# Reading a Nanobody Interface on Integration Host Factor Subunit Alpha

The residue to notice first on this target is a tyrosine. It sits on a helix and offers both a flat aromatic ring and a polar hydroxyl group, so a binder can meet it with greasy contact, hydrogen bonding, or both. The target is the alpha subunit of integration host factor, a bacterial protein that bends DNA. The binder is a nanobody, which reaches its target mainly through three loops, CDR1, CDR2 and CDR3.

Target sequence: MTRIKEDIIRDVMTKITLDRKYAKALVEAILTIIKDSLRSGEEVMISGFGHFKVRHKKPRMGRNPKTKVAYEISERVVVTFYPSKVFRKDLNV

Starting nanobody: QVKLEESGGGLVQAGGSLRLSCAASGRTSSIFFVGWFRQTPGKERELVAAILIGSGLTNYADSVKGRFTISRDNAKSTVYLQMNSLKPEDTAVYYCAALSSVGLSKYWGPGTQVTVSS

Computed backbone of the complex, before any changes:
């Protein structure tokens, strides 16, 4: 089962006893801050959790495996998440 | 970096009022959340009141609703907690905390003692 943003908001409401409107606004503010930082090319490091890195992928040529026709895979921006040492330890215990 | 300093604590009789101030200095334009927490000996800190700077939305613990009001003065980078109708169970050390959008960093003040006598 996949957890979505609404599930996170609900957990925040119950864990620290916040009303829904406030909890939603808080979760959305944090997500917006992370997205805006990454969009500007800044990496985001959250101690004890992990590190978001921004990478620029160069254009390259691909090929349709059925038709064998070449096409260009355009330049793109990719975000990669690297869990912290503490987090990796928690996941593997 | 952000530095927080509380003031306004003290001794007050039950039914009285106090106004706490949380003055922020340093890179204060990045603060998006300010909260007041309190702690009694042997217990964990509990959230009392909080404000989101951008939206102005507030949240209060049930035990203080209708008695406490959080507000801010944008020009002075200061957040206030107006505490009315104080009860002996409000006795605690009160801390302000802030979240900065830069690195999602959390800052705490050193705390101020509030004592409500019966």
């Amino acid at each position: 089962m996949t957890r979505i943003k609404e599930d996170i908001i609900r957990d925040v409401m119950t864990k620290i006893t916040l009303d829904r409107k406030y909890a939603k606004a808080l979760v959305e503010a944090i997500l917006t801050i992370i997205k805006d930082s990454l969009r500007s090319g800044e990496e985001v490091m959250i101690s004890g959790f992990g590190h978001f890195k921004v990478r620029h992928k160069k254009p390259r040529m691909g090929r349709n495996p059925k038709t064998k026709v070449a096409y260009e895979i355009s330049e793109r921006v990719v975000v990669t998440f690297y869990p912290s040492k503490v987090f990796r330890k928690d996941l593997n215990v | 970096q952000v530095k927080l300093e509380e003031s306004g604590g003290g001794l007050v009789q039950a039914g009285g009022s106090l106004r706490l101030s949380c003055a922020a200095s340093g890179r204060t334009s990045s603060i998006f959340f300010v909260g007041w927490f309190r702690q009694t000996p042997g217990k964990e800190r509990e959230l009392v009141a909080a404000i989101l700077i951008g939206s102005g939305l507030t949240n209060y613990a049930d035990s203080v609703k209708g008695r406490f009001t959080i507000s801010r003065d944008n020009a002075k980078s200061t957040v206030y907690l107006q505490m009315n109708s104080l009860k002996p169970e409000d006795t605690a050390v009160y801390y302000c905390a802030a979240l900065s959008s830069v690195g999602l960093s959390k800052y705490w003040g050193p705390g101020t003692q509030v004592t409500v006598s019966s």

Residues were numbered sequentially along each chain. Structures and outcomes alike were computed, not measured: each mutation was judged by comparing a prediction model's view of the interface with and without it.

## The starting contacts

The tyrosine is the target's Y22. In the starting model, four binder residues packed against it: F33 from CDR1, and A50, L52 and N59 from CDR2. L52 also reached the target's A25 and L26, while N59 touched L18 and hydrogen-bonded to the backbone of D19. Binder L57 lay on the target's K21.

Further along, the target turned greasy. Binder F32 packed on A29, I30 and I33, S101 on I33, and L104 on I33, I34 and I46. Mutations were tried one at a time on the best design so far; a mutation was carried forward only if the design was predicted to improve.

## CDR2 and CDR1 around K21 and Y22

The first mutation was T58->W, in CDR2. The mutant was predicted to bind more loosely than the best design so far, here the starting one. T58 had made only marginal contact with the target's Y22, and the model could not place W58 reliably. Tryptophan's much greater bulk may have been hard to fit.

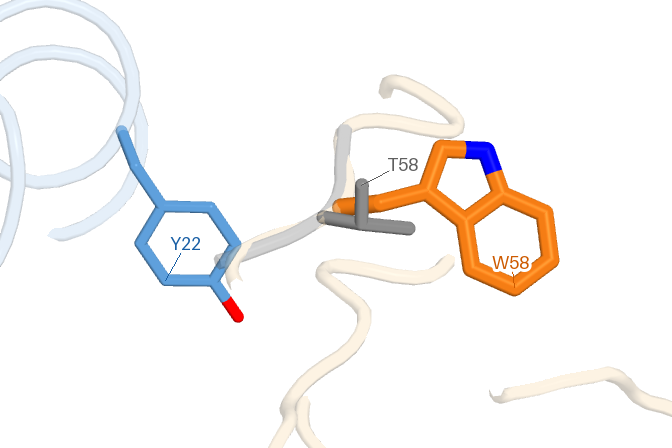
Close-up of T58->W, with the old side chain in gray, the new one in orange and the target's Y22 in blue. In every panel, a dashed line is a polar contact in that particular model; a bond that most other predictions lack is treated as absent in the text.

Next came L57->D, also in CDR2. The predicted binding call was a loss. L57 had packed on the target's K21, but D57 had no dependable placement. An acidic residue might have been expected to suit a lysine, yet opposite charge evidently did not make up for the lost greasy side chain in the model.

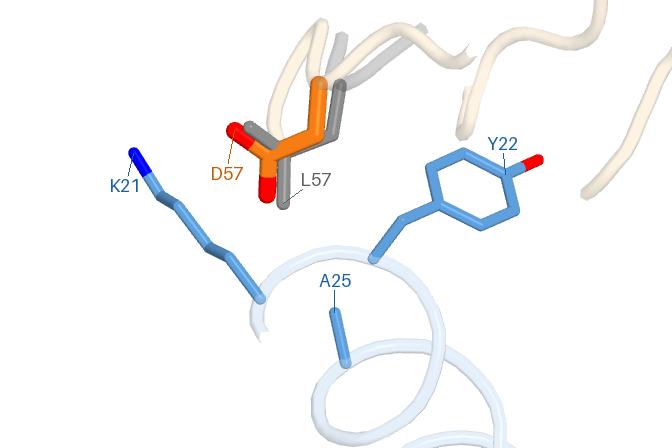
Close-up of L57->D beside the target's K21, Y22 and A25.

The third mutation, F33->Q, was in CDR1. Honestly, this mutant looked like a large improvement by prediction, and it became the best design so far. F33 had packed on the target's Y22; Q33 kept that packing and added a hydrogen bond to the same residue. A polar side chain probably suited tyrosine's mixed character. Nearby, binder L104 exchanged its contact with I33 for one with I30.

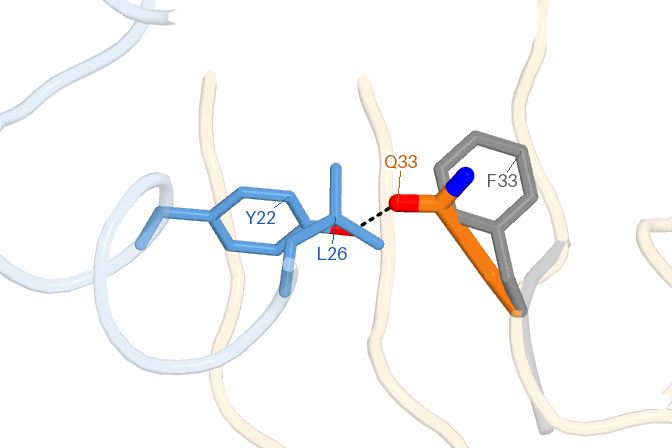
Close-up of F33->Q beside the target's Y22 and L26.

With L57->N in place, the target was predicted to be engaged far worse than by the best design so far, which now carried Q33. There L57 had packed on both K21 and Y22 of the target, whereas N57 could not be positioned with confidence. Asparagine is polar but uncharged, so the likely common problem with D57 was the loss of a greasy side chain.

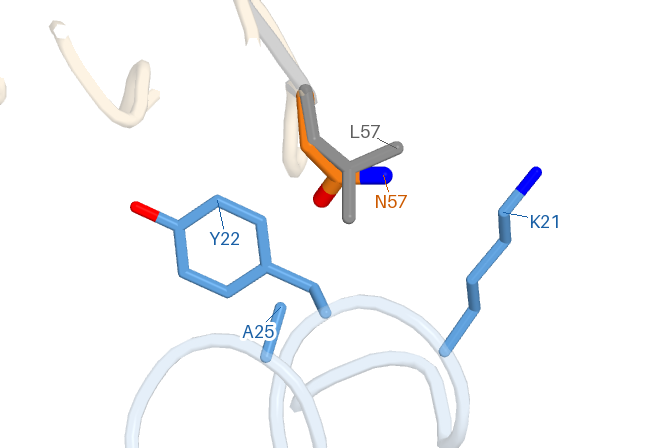
Close-up of L57->N, laid onto the earlier design's pose, with the target's K21, Y22 and A25.

A50->P followed, in CDR2. The mutant was predicted to bind more tightly than the best design so far, and it took over that role. Both A50 and P50 packed on the target's Y22, so the contacts alone do not account for the gain. Proline's somewhat larger nonpolar surface may have helped.

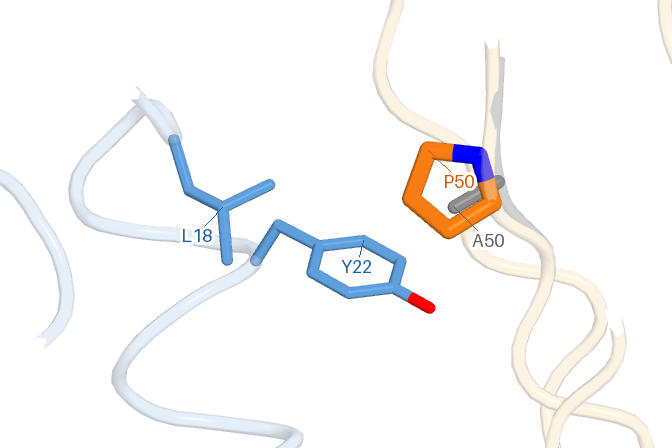
Close-up of A50->P beside the target's L18 and Y22.

## The isoleucine patch and its neighbors

L104->F moved attention to CDR3. The predicted binding call was no change, and the mutation was not kept. L104 had packed on the target's I30 and I46; F104 covered those and added I33 and I34. The larger greasy side chain touched more of the patch, but the model gave no credit for it.

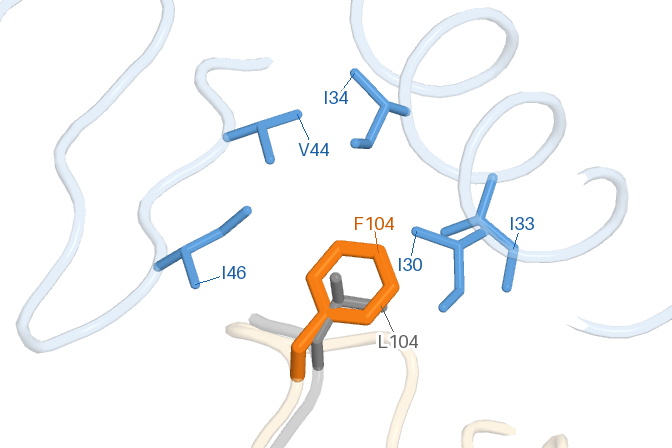
Close-up of L104->F beside the target's I30, I33, I34, V44 and I46.

F32->M tested CDR1's contact with the same patch. Honestly, this mutant looked like a big step backward by prediction. F32 had packed on the target's I30 and I33, while M32 was not confidently placed. Methionine is greasy but not aromatic, which suggests that greasiness alone was not enough here.

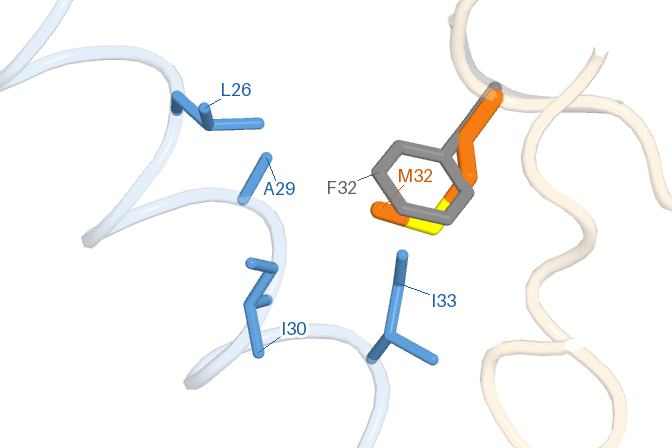
Close-up of F32->M, laid onto the earlier design's pose, with the target's L26, A29, I30 and I33.

With L52->R in place, the target was predicted to be engaged far worse than by the best design so far. L52, in CDR2, had packed on the target's Y22, A25 and L26. R52 had no reliable position, and a positive charge was probably a poor replacement among such largely nonpolar neighbors.

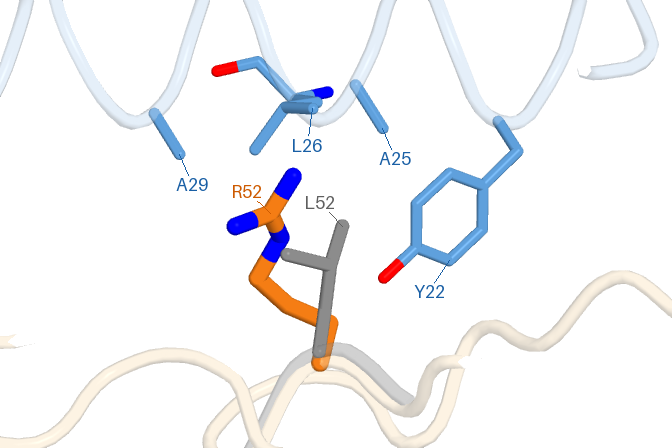
Close-up of L52->R, laid onto the earlier design's pose, with the target's Y22, A25, L26 and A29.

P50->Q revisited the CDR2 position that now held proline. The mutant was predicted to bind much more loosely than the best design so far. P50 had packed on the target's Y22; Q50 could not be placed with any assurance. A polar side chain probably served this spot less well than a nonpolar one, even though glutamine was present at position 33, facing the same tyrosine.

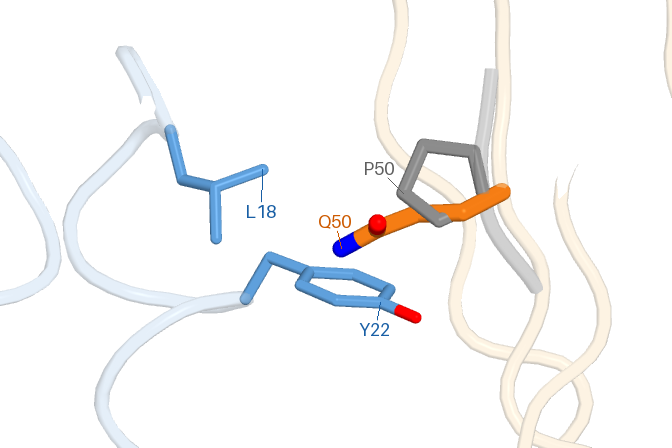
Close-up of P50->Q, laid onto the earlier design's pose, with the target's L18 and Y22.

## From the M45 strand to the L18–D19 loop

G103->S, in CDR3, came next. The predicted binding call was a loss. G103 had made only slight contact with the target's M45 and I46. S103 gained a hydrogen bond to the backbone of M45, and binder L104 picked up packing on I34. These contacts look favorable, so they do not explain the result.

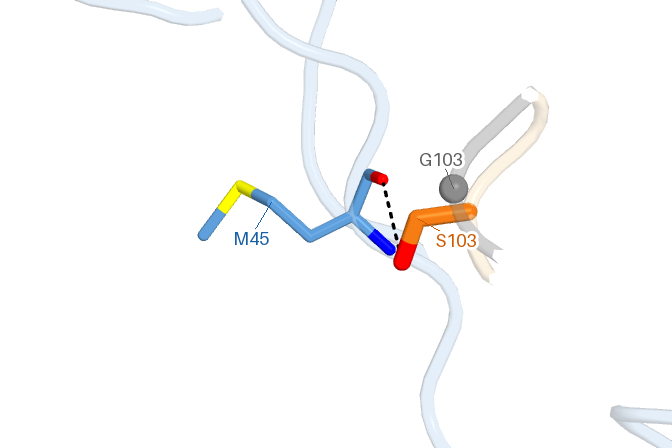
Close-up of G103->S beside the target's M45.

N59->T changed the CDR2 residue at the target's loop. Honestly, this mutant looked like a large step backward by prediction. N59 had packed on the target's L18 and Y22, and its side chain had hydrogen-bonded to the backbone of D19. T59 had no confident placement. Threonine is also polar, but it is smaller and lacks the amide group, which may have mattered.

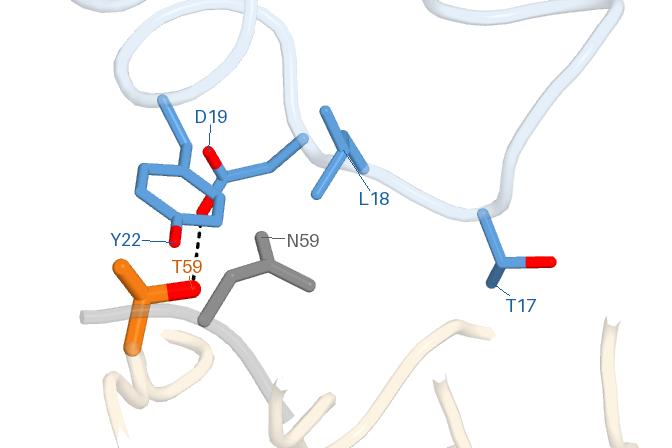
Close-up of N59->T beside the target's T17, L18, D19 and Y22.

With S101->Y in place, the target was predicted to be engaged far worse than by the best design so far. The small S101, in CDR3, had packed on the target's I33, while the model was unsure where Y101 belonged. The much larger side chain may have been too big for this position.

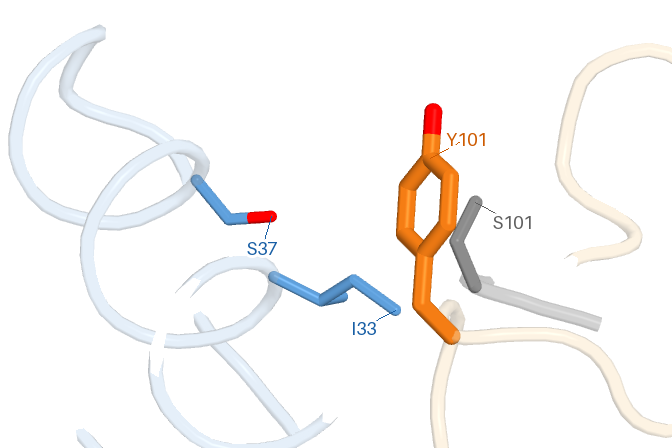
Close-up of S101->Y, laid onto the earlier design's pose, with the target's I33 and S37.

N59->H returned to the loop contact. The mutant was predicted to bind about as well as the best design so far, which stayed unchanged. H59 kept the packing on the target's L18 and Y22 and the hydrogen bond to D19's backbone. It also packed on D19, and it hydrogen-bonded to that residue's side chain and to the backbone of T17. Histidine thus preserved what N59 did, but the extras brought no predicted gain.

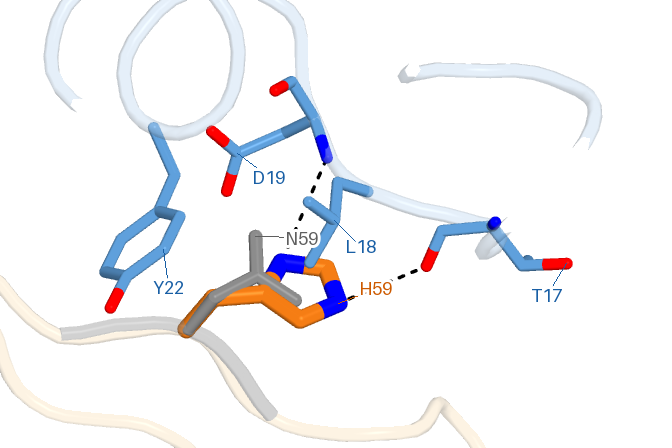
Close-up of N59->H beside the target's T17, L18, D19 and Y22.

## Back to CDR1 and CDR2

F32->W kept an aromatic ring in CDR1. The predicted binding call was a large loss. F32 had packed on the target's I30 and I33; W32 was not placed dependably. Tryptophan is aromatic but larger, so size probably counted here as well as ring character.

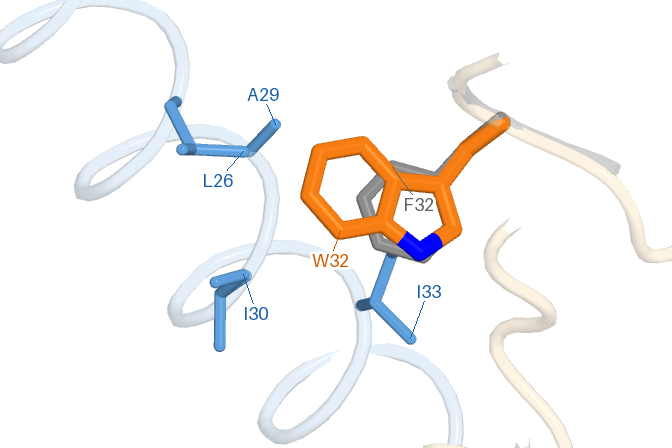
Close-up of F32->W, laid onto the earlier design's pose, with the target's L26, A29, I30 and I33.

Q33->M put a greasy side chain opposite the tyrosine. Honestly, this mutant looked like a large step backward by prediction. M33 still packed on the target's Y22 and added L26, but Q33's hydrogen bond to Y22 was gone. Binder N59 also shifted its hydrogen bond from D19's backbone to its side chain. Losing the polar contact with Y22 was the likeliest cost.

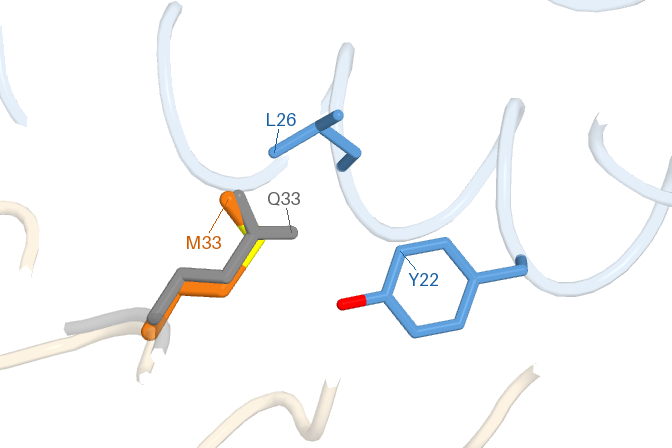
Close-up of Q33->M beside the target's Y22 and L26.

With L57->W in place, the target was predicted to be engaged far worse than by the best design so far. L57 had packed on the target's K21 and Y22, and W57 could not be located confidently. This side chain was nonpolar for the most part, unlike D57 and N57, so excess size was the more likely trouble.

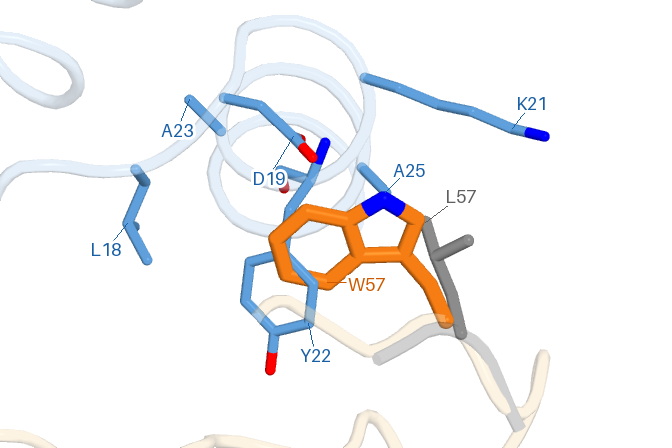
Close-up of L57->W, laid onto the earlier design's pose, with the target's L18, D19, K21, Y22, A23 and A25.

I51->Y, in CDR2, was predicted to bind more loosely than the best design so far. I51 had scarcely met the target's Y22. In the mutant, the backbone of Y51 hydrogen-bonded to Y22, and binder N59 gained packing on D19. Neither change explains the loss.

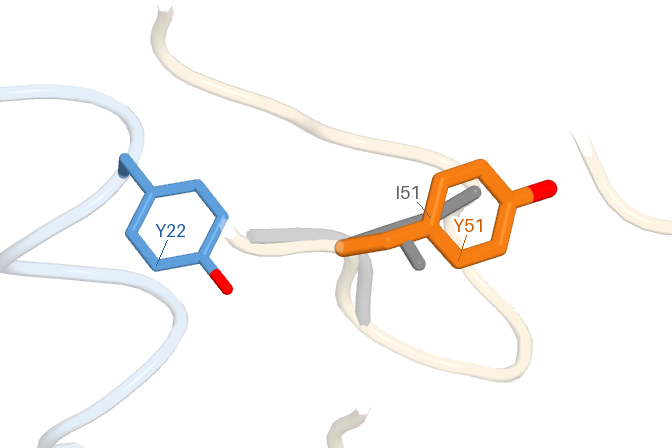
Close-up of I51->Y beside the target's Y22.

Q33->L again replaced the polar residue in CDR1. The predicted binding call was a large loss. Q33 had both packed on and hydrogen-bonded to the target's Y22; L33 had no trustworthy position. Leucine's side chain cannot hydrogen-bond, which fits the result for M33.

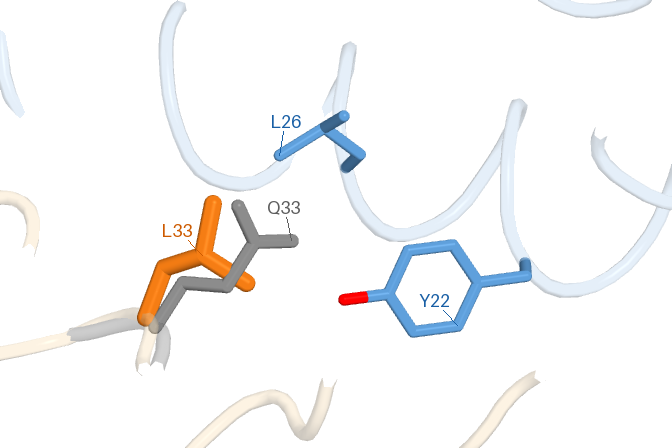
Close-up of Q33->L beside the target's Y22 and L26.

The overall best design therefore carried two mutations, F33->Q and A50->P. It was predicted to be far better than the starting nanobody, though the model was only moderately confident in its interface.

Final nanobody: QVKLEESGGGLVQAGGSLRLSCAASGRTSSIFQVGWFRQTPGKERELVAPILIGSGLTNYADSVKGRFTISRDNAKSTVYLQMNSLKPEDTAVYYCAALSSVGLSKYWGPGTQVTVSS

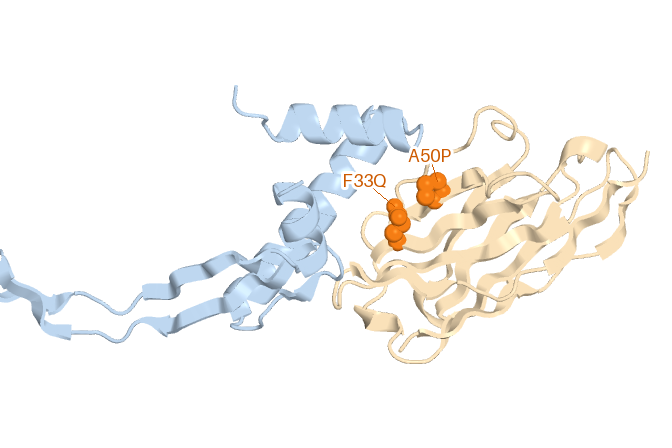
The whole final complex, with the target in pale blue, the binder in pale orange and the side chains that differ from the start as orange spheres.

## What this target wants from a binder

The predictions favored a binder built around the target's Y22. At binder position 33, they favored glutamine, which could pack and hydrogen-bond at once; phenylalanine, methionine and leucine all fared far worse. At position 50, they favored compact, nonpolar proline over alanine, and strongly over glutamine.

Around that center, leucine was favored at 57 over acidic, polar or bulkier replacements, and leucine at 52 over arginine. Position 59 called for a side chain able to hydrogen-bond to D19's backbone: asparagine and histidine were predicted to be equivalent, while threonine was not.

On the isoleucine patch, phenylalanine was favored at 32 over both methionine and tryptophan. Leucine and phenylalanine appeared interchangeable at 104, and small serine was favored over tyrosine at 101.

The predictions advised against bulk at 58 and 101, and against charge at 52. The losses at 51 and 103 are a reason to leave those positions alone, but each rests on one mutation that the contacts do not explain. They also carry a broader caution: an added contact did not reliably bring a predicted gain.